Antibody swaps against an anti-sigma factor antagonist

The target is the anti-sigma factor antagonist from an Anaerolineales bacterium: MDIQIKQIDNIIIAHISGELNQKTSPALQERLIPLIQPDCKILLEMSNLSSLSSAGLRILLLLYRQINAGQGQVVLAGLTEMVEDTMSITGFLTFFTAYKTLDEGIAALRHNLIT

The starting antibody Fv, with its heavy chain (HC) and light chain (LC) each numbered sequentially: VH: QVQLPESGPRLVKPSETLSLTCSVSGESISSSLSYWTWIRQHPGKGLEWIGNINDEELAIYSPSLKTRLTISIDTSKNQFYLRLNSATAADTAVYYCARLDNPYDSSGGLYYLMDVWGQGTTVTVSS VL: DIVMTQSPLSLPVTPGEPASISCRSSQSVLSKGGRNYLDWYLQKPGQSPQLLIYLASNRFSGVPDRFSGSGSGTYFTLKISRVEAEDVGVYYCMQGINALRTFGQGTKVEIK

All structures and binding outcomes here are computed predictions rather than measurements.

Trial 1. Does HC L113G + LC K32S compromise recognition of the target? Result: Yes, predicted recognition suffers, and the starting design remains the current lead. LC Lys32 lies against target Glu81 and forms a salt bridge with Glu84, whereas serine only grazes this acidic patch. Losing the charge may hurt, but so may the swap at HC 113, although neither residue there steadily touches the target.

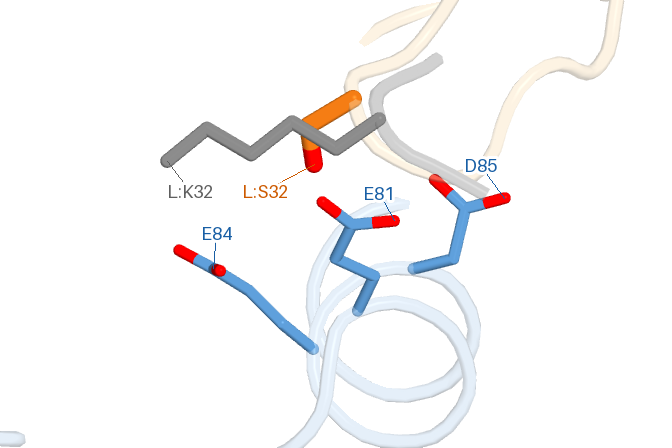
LC K32S beside target Glu81, Glu84 and Asp85, with the old side chain gray, the new one orange and target residues blue. Throughout, dashed lines are the polar contacts of just the one model drawn; the text goes by what most predictions agree on, which may be fewer bonds.

Trial 2. Could HC Y35R boost binding? Result: No, it is predicted to reduce binding and is dropped. HC Tyr35 hydrogen-bonds to the backbone of target Thr90, which arginine hardly reaches. The flexible, charged side chain probably cannot reproduce the placement of the ring's hydroxyl.

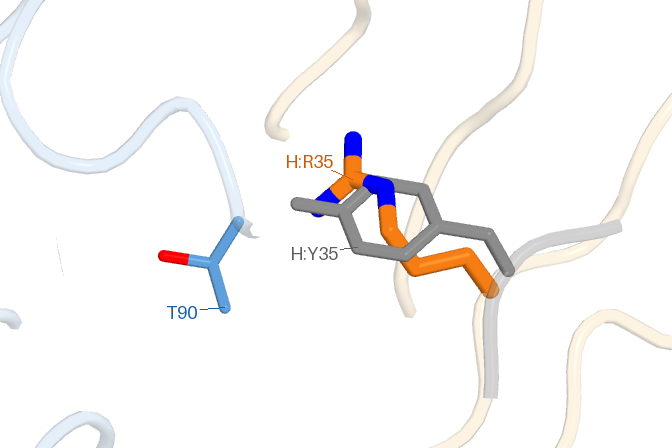
HC Y35R beside target Thr90.

Trial 3. Which direction does binding move with HC D55S + LC A99H? Result: Nowhere; the prediction stays about flat, and neither swap is kept. Serine gives up the salt bridge from HC Asp55 to target Arg58, while LC His99 settles against target Gly91. The effects may cancel, or both may be small.

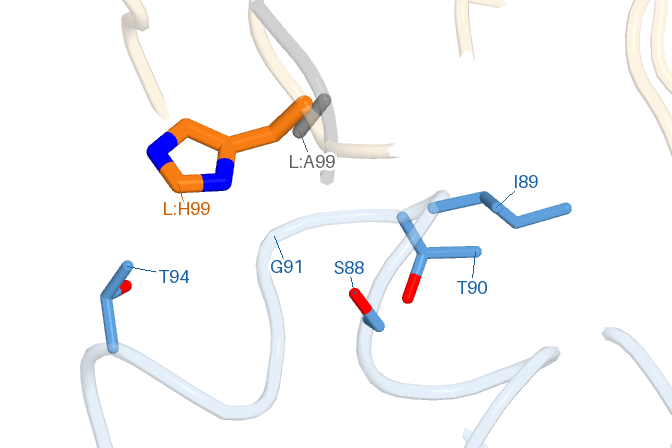
LC A99H near target Ser88, Ile89, Thr90 and Gly91.

Trial 4. Does HC Y112V compromise recognition? Result: No, predicted recognition is essentially unaffected, and the current lead stands. The shorter valine loses the ring's contact with target Thr90. HC Tyr35 now rests against that threonine, which may compensate.

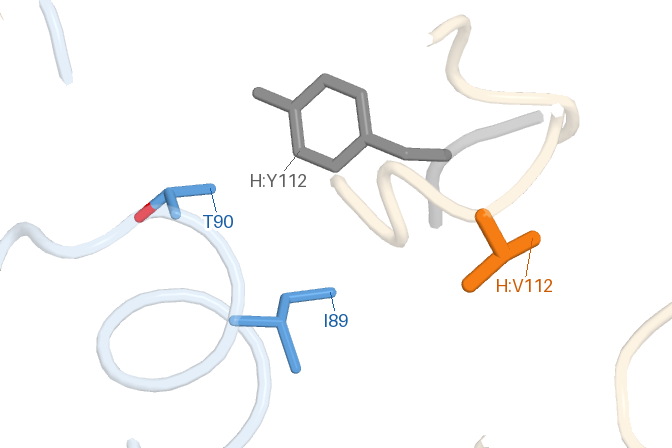
HC Y112V near target Ile89 and Thr90.

Trial 5. Could HC L33G + LC A99G boost binding? Result: No, modelled binding stays about level, so neither is adopted. Glycine gives up most of HC Leu33's contact with target Ser54 and Arg58, while LC 99 remains peripheral. New contacts, including HC Ile60 against target Gly91, may offset the loss.

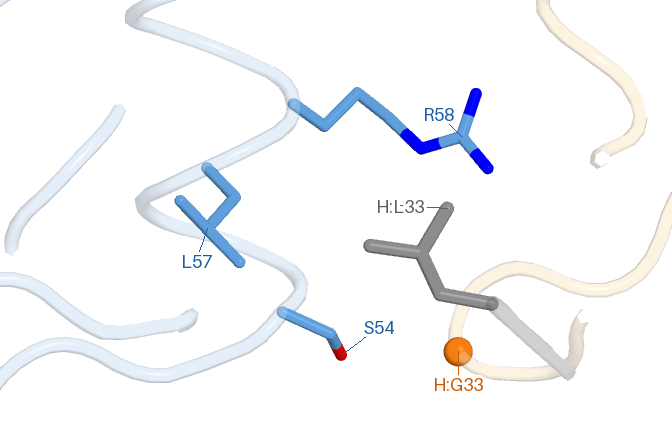
HC L33G near target Ser54, Leu57 and Arg58.

Trial 6. Which direction does binding move with HC L33H + LC S31E? Result: Sharply downward in the prediction, and both are discarded. Beforehand, HC Leu33 touches target Ser54 and Arg58, and LC Ser31 hydrogen-bonds to target Asp85. The variant cannot be placed reliably, so its contacts are unknown. Repulsion between glutamate and Asp85 is plausible, but neither swap is tested alone.

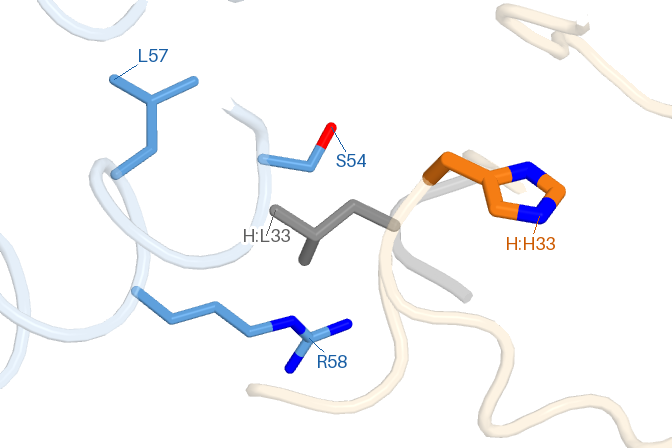
HC L33H with target Ser54, Leu57 and Arg58.

Trial 7. Does LC A99L compromise recognition? Result: No, computed recognition is about the same, and the current lead stays. Leucine rests on target Gly91, which alanine only brushes, but LC Lys32 loses its salt bridge to target Glu84, perhaps an even trade.

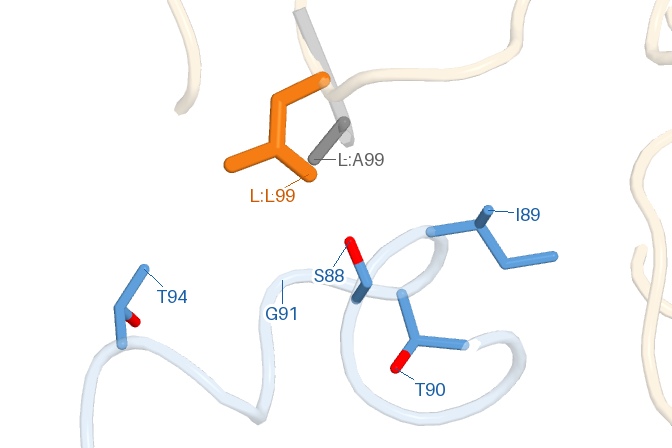
LC A99L near target Ser88, Ile89, Thr90 and Gly91.

Trial 8. Could HC L58F + LC G33S boost binding? Result: Yes, predicted binding rises, and both enter the current lead. HC Phe58 keeps leucine's contacts with target Phe92 and Phe95 and adds Gly91. LC Ser33 hydrogen-bonds to target Asp85, as the glycine backbone does, and also touches Glu81 and Met82. An aromatic ring plausibly suits the greasy patch and a hydroxyl the acidic one, though their contributions cannot be separated.

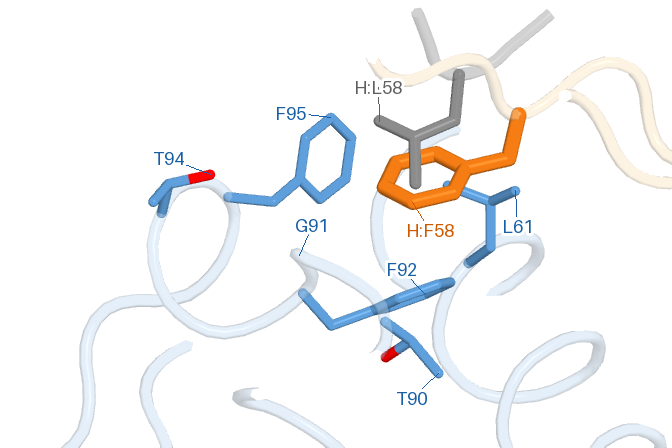
HC L58F among target Leu61, Gly91, Phe92 and Phe95.

Trial 9. Which direction does binding move with HC E56L + LC G96R? Result: Upward in the prediction, and both are carried forward. HC 56 loses its salt bridge to target Arg58 but still lies against it, and now meets Leu61 and Leu62 too. A nonpolar side chain may suit this helix face better. LC 96 only skims target Ile89 before and after, although an indirect contribution is possible.

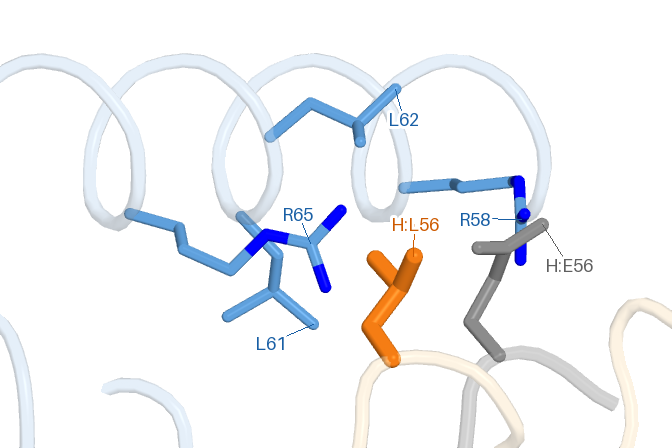
HC E56L beside target Arg58, Leu61, Leu62 and Arg65.

Trial 10. Does HC L110Y + LC A99P compromise recognition? Result: Yes, predicted recognition weakens, and the pair is dropped. HC Leu110 touches target Ser53, Ser54, Leu57 and Thr86; tyrosine keeps only Thr86 and adds Leu52. Proline shifts the LC 99 contact from target Ile89 to Gly91. Either the bulkier ring or the stiffer backbone could be responsible.

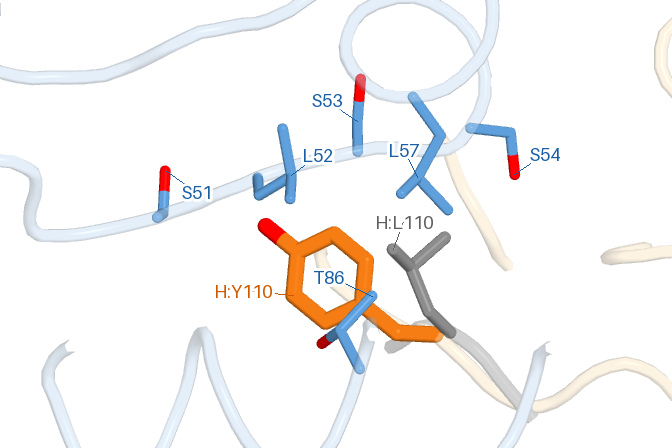
HC L110Y near target Leu52, Ser53, Ser54, Leu57 and Thr86.

Trial 11. Could HC F58M + LC A99L boost binding? Result: No, binding is expected to fall, so neither is kept. Methionine retains target Leu61 and Phe95 and gains Phe92, but loses Tyr64 and Arg65. LC 99 moves from target Ile89 to Gly91. Since LC A99L is neutral in trial 7, the lost ring is the likelier cause, though that trial uses an earlier lead.

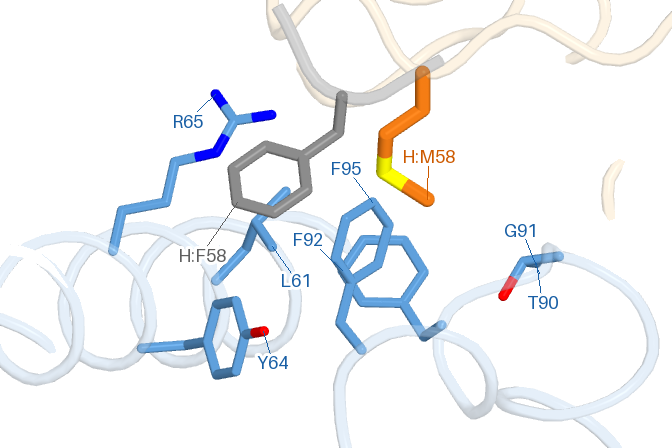
HC F58M among target Leu61, Tyr64, Arg65, Phe92 and Phe95.

Trial 12. Which direction does binding move with HC L33Y? Result: Upward, as modelled, and the swap joins the current lead. Tyrosine keeps leucine's contacts with target Ser54 and Arg58 and adds Ala55, while HC Gly109 gains a backbone hydrogen bond with target Leu52. The broader ring probably covers this end of the helix more fully and may help seat the neighboring binder loop.

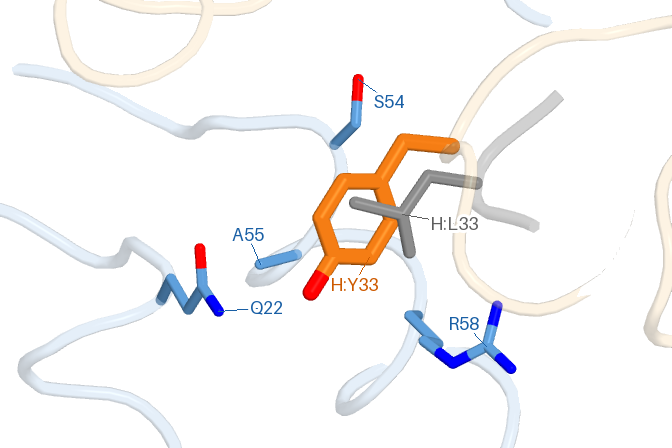
HC L33Y beside target Gln22, Ser54, Ala55 and Arg58.

Trial 13. Does LC I97T compromise recognition? Result: Yes, computed recognition declines, so isoleucine stays. Both residues hydrogen-bond to target Ser88 through their backbone, and the contacts do not explain the decline.

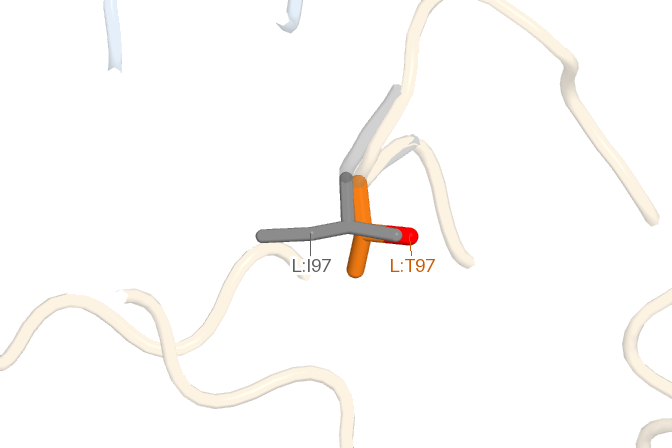
LC I97T, with no target residue close enough to draw.

Trial 14. Could HC L110F + LC A99V boost binding? Result: No, predicted binding drops steeply, and both are discarded. HC 110 leaves target Met82 for Ser53, Ser54, Leu57, Thr86 and Thr90, while HC Gly109 loses its hydrogen bonds to target Leu52 and Thr86. LC Val99 also lacks alanine's backbone bond with target Ser88. Wider packing apparently cannot make up for these backbone bonds.

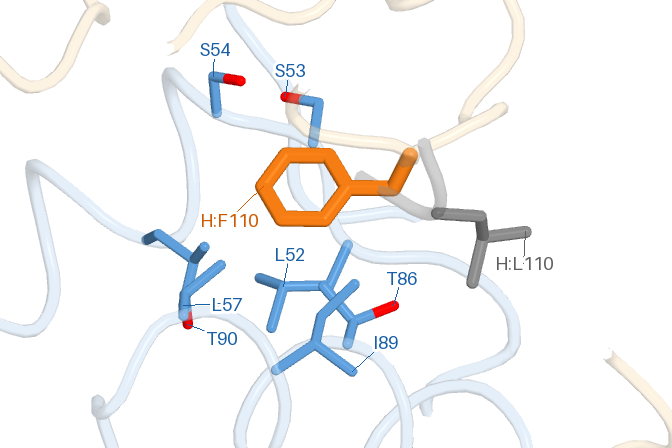
HC L110F near target Ser53, Ser54, Leu57, Thr86 and Thr90.

Trial 15. Which direction does binding move with HC D105P + LC Y37W? Result: Far downward in the prediction, leaving the current lead unchanged. HC Asp105 hydrogen-bonds to both the backbone and side chain of target Ser54, whereas proline makes no lasting contact. LC Trp37 still touches target Asp85 and Ile89 but lacks tyrosine's hydrogen bond to Asp85. Either polar loss could contribute.

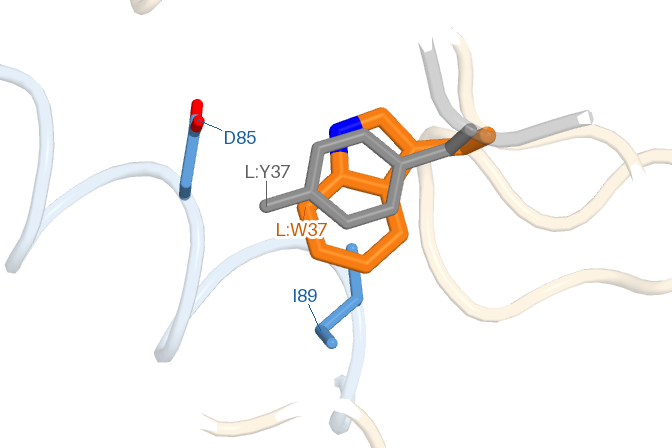
LC Y37W beside target Asp85 and Ile89.

Trial 16. Does HC L56I + HC Y112L compromise recognition? Result: Yes, modelled recognition is poorer, and neither is adopted. Isoleucine, branching nearer the backbone, misses target Leu62. HC Leu112 still meets target Ile89 and Thr90 but has no hydroxyl to bond with Ser54, and HC Asp105 loses its bonds to that serine too. Both looser packing and lost hydrogen bonds may matter.

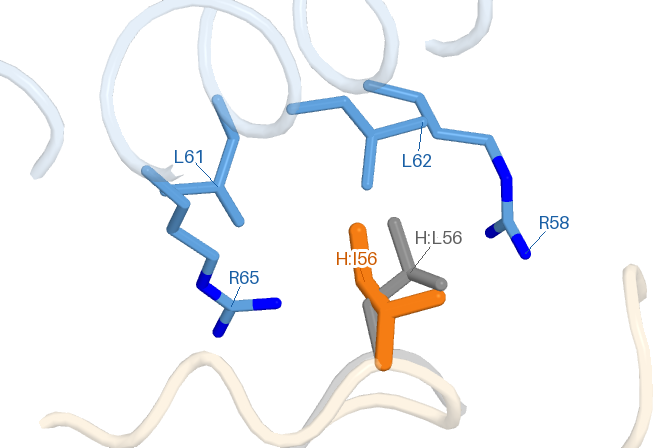
HC L56I beside target Arg58, Leu61, Leu62 and Arg65.

Trial 17. Could HC Y111W + LC I97T boost binding? Result: No, predicted binding falls, and the pair is dropped. HC 111 goes from grazing target Ile89 to no stable contact, while LC 97 keeps its bond to target Ser88. HC Asp105 and Gly109 each lose a bond to the target backbone. LC I97T is unfavorable alone, so tryptophan's share is uncertain.

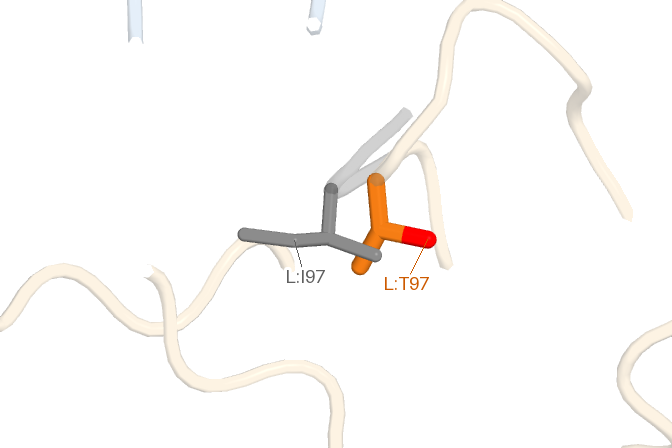
LC I97T, with no target residue near enough to show.

The best design carries HC L33Y + HC E56L + HC L58F + LC G33S + LC G96R and is predicted to bind far better than the start, with a confidently modelled interface: VH: QVQLPESGPRLVKPSETLSLTCSVSGESISSSYSYWTWIRQHPGKGLEWIGNINDLEFAIYSPSLKTRLTISIDTSKNQFYLRLNSATAADTAVYYCARLDNPYDSSGGLYYLMDVWGQGTTVTVSS VL: DIVMTQSPLSLPVTPGEPASISCRSSQSVLSKSGRNYLDWYLQKPGQSPQLLIYLASNRFSGVPDRFSGSGSGTYFTLKISRVEAEDVGVYYCMQRINALRTFGQGTKVEIK

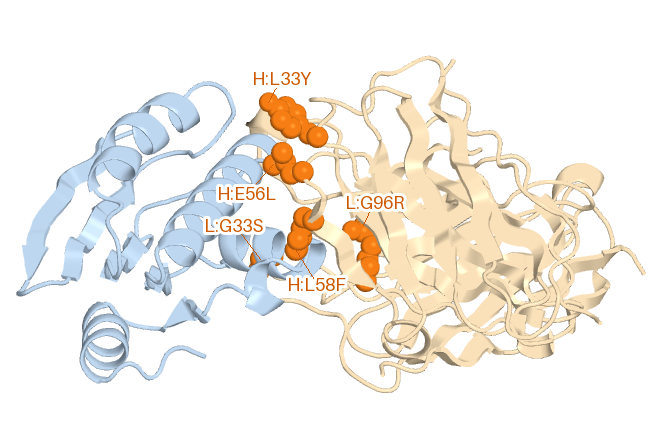
The final complex, with the target pale blue, the binder pale orange and side chains that differ from the start as orange spheres.

On the heavy chain, the predictions favor broad, largely nonpolar side chains: tyrosine at HC 33 over target Ser54, Ala55 and Arg58, leucine at HC 56 against target Leu61 and Leu62, and phenylalanine at HC 58 beside target Phe92 and Phe95. Only the tyrosine's benefit is shown by a single swap.

They also favor well-placed polar groups. HC Asp105 and Tyr112 hydrogen-bond to target Ser54, and the backbones of HC Gly109 and LC Ala99 pair with target Leu52 and Ser88, respectively. The target's acidic Glu81, Glu84 and Asp85 are met by hydroxyl-bearing LC Ser31, Ser33 and Tyr37 and by positive LC Lys32 and Arg35.

The predictions disfavor arginine at HC 35 and threonine at LC 97. Paired swaps further suggest avoiding aromatic rings at HC 110, added negative or lost positive charge near the acidic patch, and changes that break the hydrogen bonds to target Ser54 or Asp85.